# A two-helix minibinder against a phosphagen kinase domain

The starting design was a 73-residue minibinder that laid two helices across a surface made mostly of loops. Its target was a phosphagen kinase C-terminal domain-containing protein from Spirochaetota.

Target sequence: MTNGVSPKDAWYTCDGPDSDVCLSSRLRLARNLGGFVFPAVLKSDEAERIQSLVFDAFNHVDEVDLYQMIRLSGIDGPGRKILAERGLLETGAGSEPWKAVILREDGVLSATVNIEDHLRIAAYQPGLSLKTVFDLATALEGKMQERLHFASLAGFGYLASSLSNTGSGMKISALLNLPALEMTGLIERVIREFLSQQYIIRGYYGAGRDSAQSQVASLGALYHISNASAGVGTIESQLAFMEQGAAKLVELERKAREDLWARRKTEVEDAVFRAIVTAKYARFISLTEGVSLLGSLRLGLYLGLVTGVLHRDLTALLYRIQTAHIGFVISSTGIIIEEDITSEEMKLDRLRAMVIQEVLKTADIHERR

Starting design: GMSGEERKKYKKRLKQMIKDLKRFIELLQLQIRQLEESDDLDPEWRERKVKEYRLLVKILEKELKEIEERYAQ

Co-folded model of the target and the binder:
Amino acid sequence: MTNGVSPKDAWYTCDGPDSDVCLSSRLRLARNLGGFVFPAVLKSDEAERIQSLVFDAFNHVDEVDLYQMIRLSGIDGPGRKILAERGLLETGAGSEPWKAVILREDGVLSATVNIEDHLRIAAYQPGLSLKTVFDLATALEGKMQERLHFASLAGFGYLASSLSNTGSGMKISALLNLPALEMTGLIERVIREFLSQQYIIRGYYGAGRDSAQSQVASLGALYHISNASAGVGTIESQLAFMEQGAAKLVELERKAREDLWARRKTEVEDAVFRAIVTAKYARFISLTEGVSLLGSLRLGLYLGLVTGVLHRDLTALLYRIQTAHIGFVISSTGIIIEEDITSEEMKLDRLRAMVIQEVLKTADIHERR
Amino acid sequence: GMSGEERKKYKKRLKQMIKDLKRFIELLQLQIRQLEESDDLDPEWRERKVKEYRLLVKILEKELKEIEERYAQ
């Protein structure tokens, strides 16, 4: 097996399977050390001991030089926001020195220490690559287990701070672009049907945000699909379960896209063509609008209405247009923004538009017969 | 048709499972006590977690009782 990602590239800049619909795959394993309470009530000396044990174990993993082990007290507020945008740290994790992140330079593998569980290992891959994230995360967990005693019981599984994670400790998810299921009015029915089968489908509402009370559709027609519980079946059966559900949802979206093209061609063309023109010429683009444009452009690529850009370019833009990332670019690179733009919000929207335009300058409209 | 050697290994495995279950229950009960004594955690979150851990303790206690019964046979 190749690692699928070139050295020095962030994972989200690379090609992946089924990228017409699926932007990314993620797997997370929650583990706790035997003999210690969960992090919420750890005393500081216990938490420091756990962090030391985890760091010592991690020093023996393969290719350790590709990782940074960073205490949260060593990361400033903007840095934590960027990590949250990348899905590498929960919002509100705090800044205590006995909490930590462990980051591979390409973002493919990462871990958190003493946040919700003593250890959480995460893996990312572009596209629909659930087996690959499974193999990556379980291999890293296996190396950690050589030196750490995880709280587990034969036949029951691993103890986790959340009951829903107790068992395998595994959460598997994929990020999907579902504009045709939205446009045909099928998305809410699909969500209910999948929930009845123990799949959770949630709308994407921006990095670092979770608005359970949102009255609007997801941003950019983006949705996460994940398993509802870690407690049923083997980890292999949980993987197979998620592979089946994610693949089915991808097929449903593809079918809906073909239906839209067959029955509502002009409406789809108008949506896609407006998106590419806006992306190439707008002077200000909010995060909400930017994510929406990227979703429409992905649909356009699928239908052959957009050329000159790749699915991986749109995925990379999703991460590069996030607010904390854009703010970091402004503050750290000395990029010049027009002097008449004085509001901080407008500066963010202006740079976001420039970033999108630069990537999409080679993009073009292709009318199909 | 289990041999005497197989039965001895089975009983040893059950004994270890009993020990492990008792340890996990004790750890969860410690977690519950420390949550209930905490002043610096959100009260609604704390109450929810205590309820979750009490449910897990009940599940483990049921499993422990079943394994203890098998061991006694």

The binder's first helix reached from the target loop around L153 to another spanning G35 to V41. Its second helix met target F38, A40, F156, S161 and L163. Every structure and every effect on binding described here was computed, not measured. Each variant was made from the running best, initially the starting design, and compared with it.

## The patch around target V41

The swap L35E replaced a binder leucine that rested against target V41. It was predicted to be damaging and was dropped. The variant could not be placed reliably on the target, perhaps because a charged glutamate is a poor partner for a valine side chain.

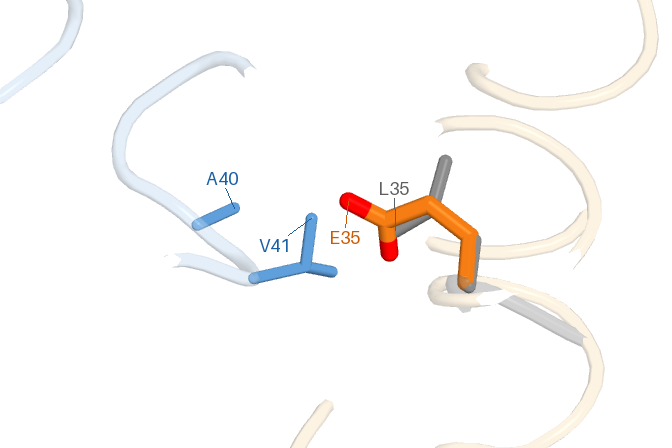
Binder L35E, overlaid on the earlier pose near target A40 and V41, with the old side chain gray, the new one orange and target residues blue. In every panel, a dashed line is a polar contact in that particular model; the discussion ignores those that don't recur across predictions.

Binder Q34 also leaned on target V41, and Q34L exchanged its amide for a hydrocarbon. This was predicted to be strongly advantageous, and the variant became the running best. The leucine kept the same partner, while binder I59 gained contact with target F156. Leucine probably suited the site because it can cover a nonpolar surface without taking a polar group out of water.

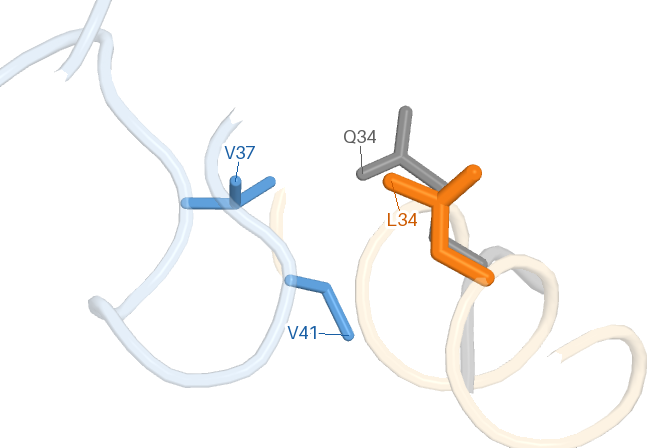
Binder Q34L beside target V37 and V41.

## The second helix and its neighbors

F24V/E52Q/L60F altered both binder helices. F24 had lain against target A151, S152, L153 and L159, E52 had grazed target S161 to L163, and L60 had met target F156. The combination was predicted to be severely damaging and was set aside. No dependable pose emerged. Valine may have left a gap, or phenylalanine may have crowded its neighbors, but the effects could not be separated.

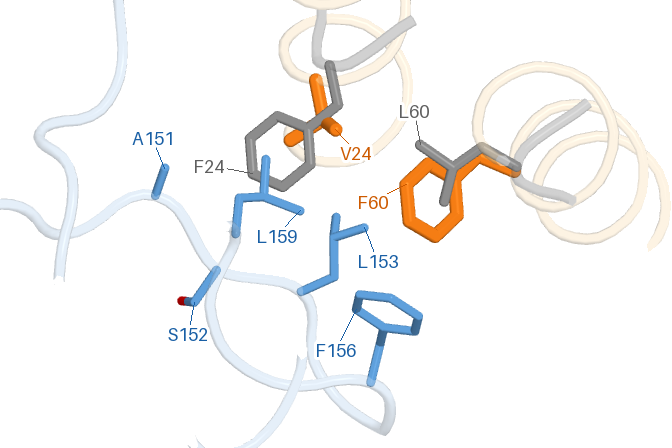
Binder F24V/L60F with target A151, S152, L153, F156 and L159.

W45L shrank the binder tryptophan that covered target A40. On its own, this swap was predicted to be highly damaging, so tryptophan stayed. The variant's placement was uncertain. Alanine protrudes very little, and a broad indole ring plausibly covered it in a way that leucine could not.

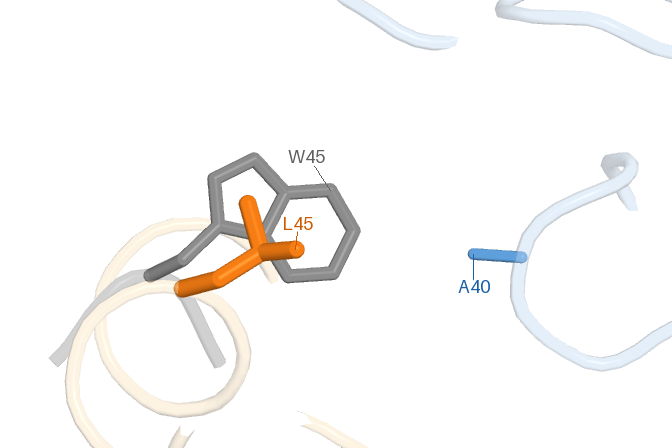
Binder W45L next to target A40.

In R23M/E52Q/L56I, binder R23 had lacked a steady partner, E52 had only brushed the target, and L56 had pressed on target L163. The prediction was again severely damaging, and the running best stood. With no reliable pose, contacts offered no explanation. Isoleucine branches near the backbone and favors helices less than leucine does, but E52Q, common to both triple variants so far, could also have contributed.

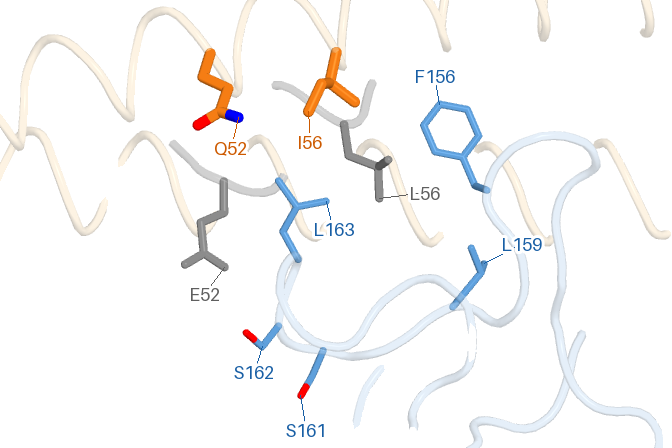
Binder E52Q/L56I among target F156, L159, S161, S162 and L163.

## Along target G35 to F38

Binder Q31 lay against target F38 and hydrogen-bonded to its backbone. Q31L/L41F/E63M changed it together with binder L41, a loop residue skimming target A40 and V41, and binder E63, which had no lasting contact. Predicted to be very damaging, the variant was discarded. It had no well-defined pose. Leucine's side chain cannot form a hydrogen bond, a plausible cost, although the other swaps may have shared the blame.

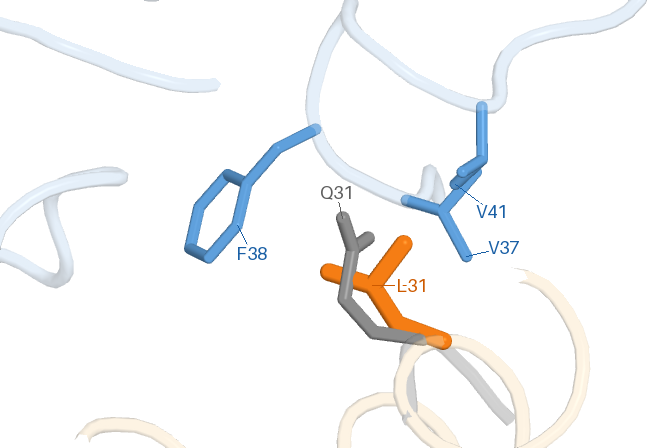
Binder Q31L, overlaid on the earlier pose, with target V37, F38 and V41.

L21Y/L27F put aromatic rings in place of two binder leucines, L21 on target L153 and L27 on target G35, F36 and V37. The pair was predicted to be damaging and was not kept. Y21 still met target L153, whereas F27 left target G35 and added F38 and L159. Elsewhere, binder Q31 reached target V37 and binder K49 hydrogen-bonded to target S162, but binder I59 lost target F156. This comparison alone could not assign the cost to either ring.

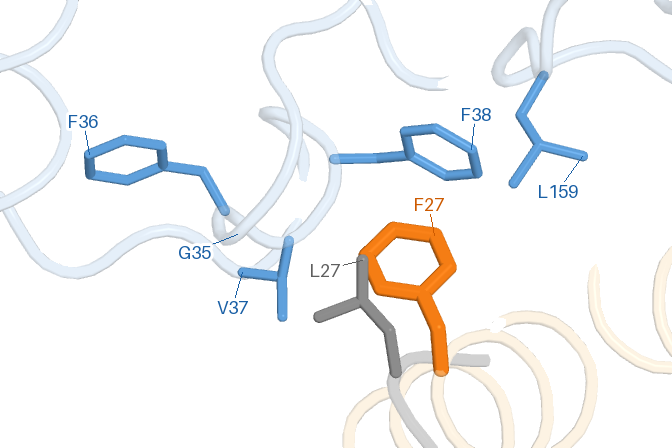
Binder L27F with target G35, F36, V37, F38 and L159.

L21Y/L27D/E52W replaced the same leucines, along with the binder glutamate at the fringe of target S161 to L163. Together the swaps were predicted to be severely damaging, and none was carried forward. No trustworthy pose resulted. A charge against nonpolar loop residues, or a bulky tryptophan in limited space, might have been responsible.

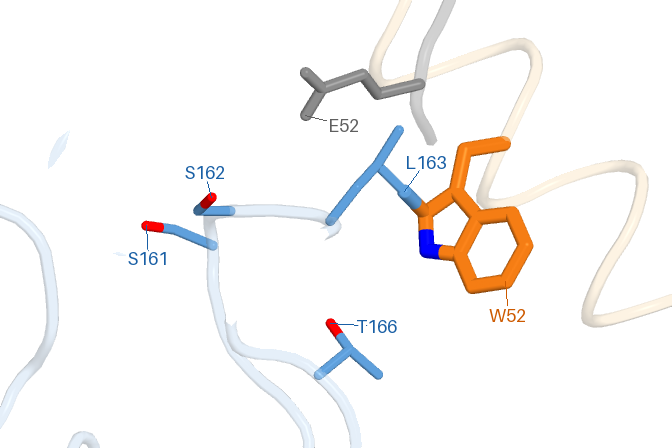
Binder E52W near target S161, S162, L163 and T166.

L27H changed only the binder leucine on target G35, F36 and V37. It was predicted to be damaging, so leucine remained. Histidine hydrogen-bonded to the backbone of target F36 and touched F36 to F38, but gave up G35. Contacts elsewhere shifted as they had with L21Y/L27F. The new bond apparently did not make up for the fit of leucine.

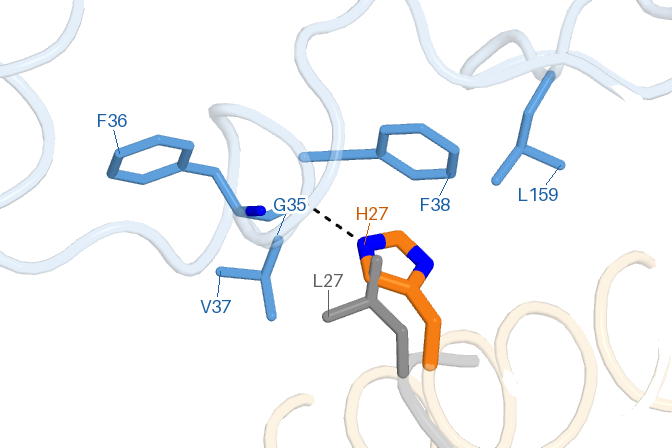
Binder L27H with target G35, F36, V37, F38 and L159.

## Target L153 and the adjoining loop

F24I/E63K removed the binder ring spanning target A151, S152, L153 and L159, and reversed the charge at binder position 63, which had no steady partner. This variant was predicted to be advantageous and became the running best. I24 retained only target L153 and L159, K63 made no steady contact, and binder L34 gained target V37. The ring was evidently dispensable, though the benefit could have come from altered packing, altered charge or both.

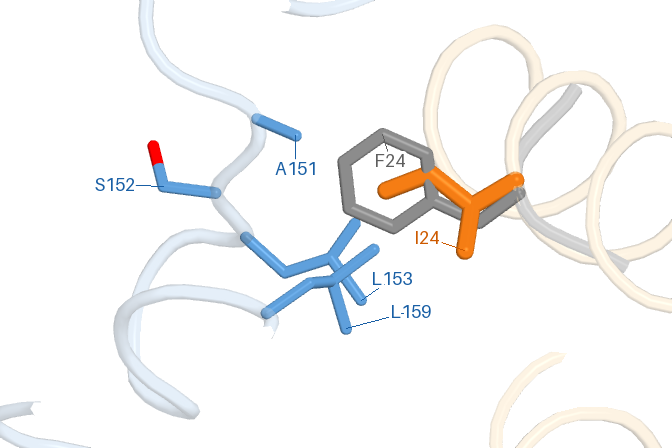
Binder F24I facing target A151, S152, L153 and L159.

On this background, L27F alone enlarged the binder residue lying along target G35 to V37. The swap was predicted to be damaging and was rejected. Phenylalanine kept only target G35. Taken with the histidine result, this suggested that flat rings fitted this stretch of loop less well than a branched aliphatic chain.

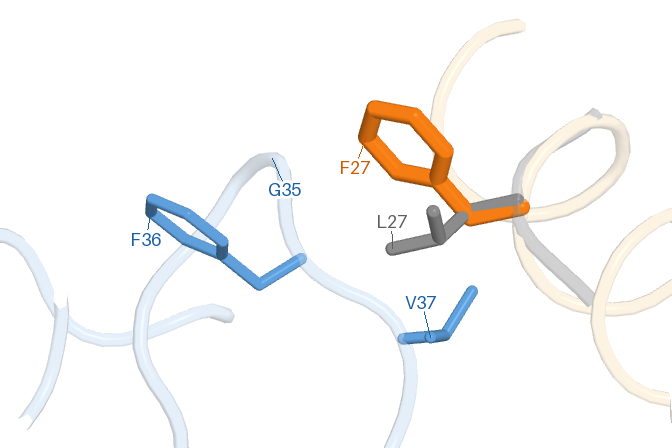
Binder L27F beside target G35, F36 and V37.

L21Y, also made alone, replaced the binder leucine on target L153. It was predicted to be advantageous and joined the running best. Tyrosine preserved that contact and added a hydrogen bond to the backbone of target A154. Binder M17, E52 and L55 also picked up target A154, S162 and L163, respectively. Combining a packing surface with a polar tip probably helped, and the companion swaps had likely masked that benefit earlier.

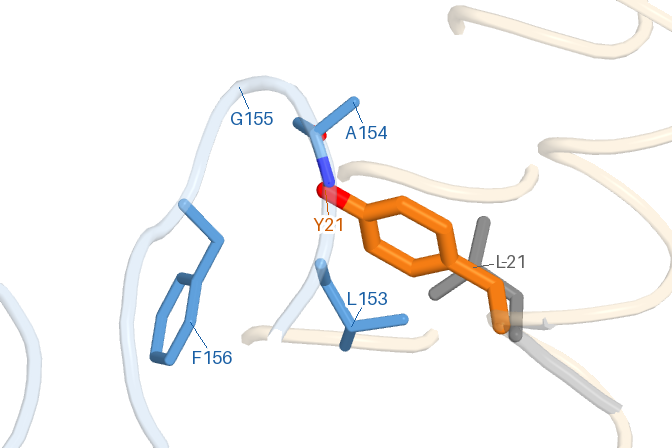
Binder L21Y along target L153, A154, G155 and F156.

Binder L60 now sat against target L153 and F156, and L60R gave it a long, charged side chain. The effect was predicted to be severely damaging, leaving the running best unchanged. The variant found no convincing pose, consistent with the cost of burying a charge between nonpolar residues.

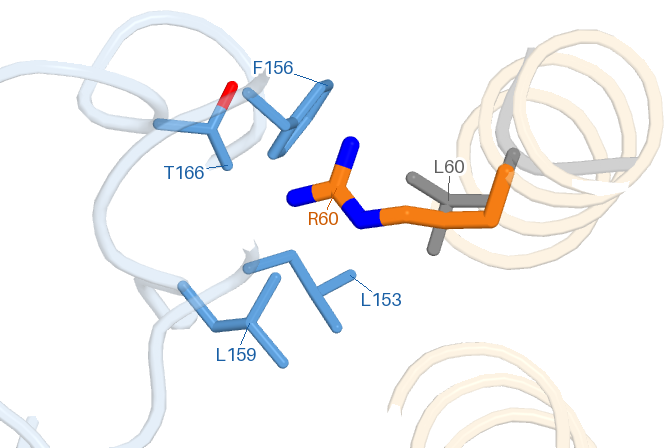
Binder L60R, overlaid on the earlier pose, with target L153, F156, L159 and T166.

## The first helix across both loops

I24E/Q31N/L35F ran along the binder's first helix, where I24 had touched target L153 and L159, Q31 had engaged target F38, and L35 had met target V41. The set was predicted to be advantageous and became the running best. E24 kept both partners, possibly through its methylene groups. N31 preserved the backbone hydrogen bond and added target V37, while F35 covered target A40 as well as V41. Binder L28 gained target F38 and binder Y53 formed another hydrogen bond to target S161, although binder E52 lost its packing against target S162. A shorter amide and a broader ring may have seated the helix better, but no single swap could be credited.

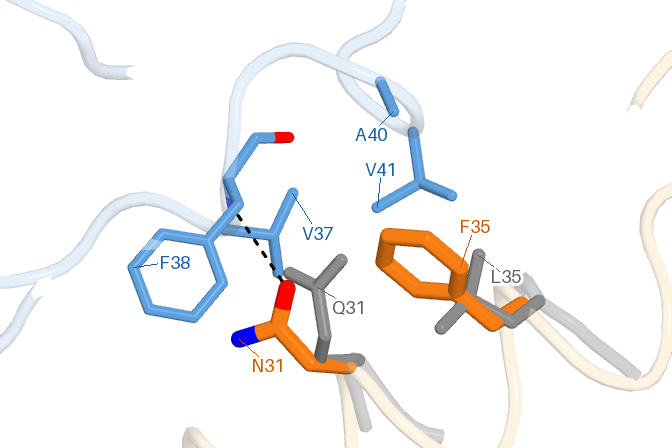
Binder Q31N/L35F against target V37, F38, A40 and V41.

E24F/N31Q/F35L restored the starting residues at these binder positions, replacing the glutamate on target L153 and L159, the asparagine on V37 and F38, and the phenylalanine on A40 and V41. This was predicted to be damaging and was not adopted. F24 regained target A151 and S152, but Q31 lost target V37 and L35 lost target A40. The recent gains at binder L28 and Y53 also vanished. Wider contact at position 24 seemingly did not offset the losses around target F38.

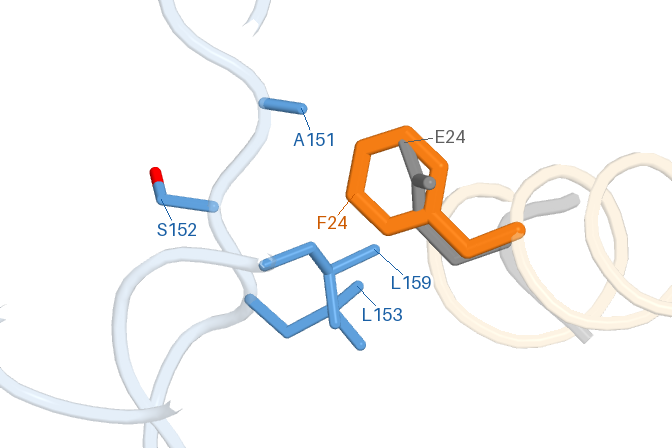
Binder E24F with target A151, S152, L153 and L159.

## The interface as a whole

The best design carried L21Y/F24E/Q31N/Q34L/L35F/E63K, a combination predicted to be strongly advantageous relative to the start, and its interface was modelled with confidence.

Final design: GMSGEERKKYKKRLKQMIKDYKREIELLQLNIRLFEESDDLDPEWRERKVKEYRLLVKILEKKLKEIEERYAQ

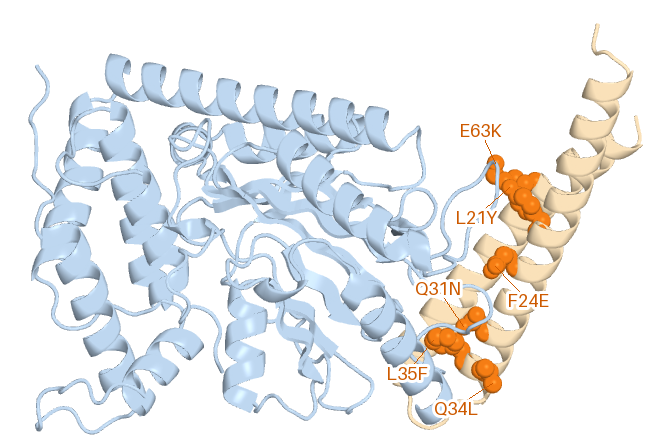
The final complex, with the target pale blue, the binder pale orange and side chains that differ from the start as orange spheres.

The predictions favored nonpolar cover for two target patches. Over target G35 to V41, that meant binder leucines at 27 and 34, a hydrophobic residue at 35 and tryptophan at 45. Over target L153, F156 and L163, it meant binder leucines at 56 and 60, though 56 was never varied alone. Hydrogen bonds to the target backbone complemented this packing, from a binder tyrosine at 21, an amide at 31, and the unvaried K49 and Y53. Binder position 24 appeared to accept quite different side chains.

The predictions argued against glutamate at binder position 35, arginine at 60, rings at 27 and shrinking 45 to leucine, and less directly against losing the amide at 31. They favored side chains that matched the local shape and polarity of the loops, even over some that touched more of the target.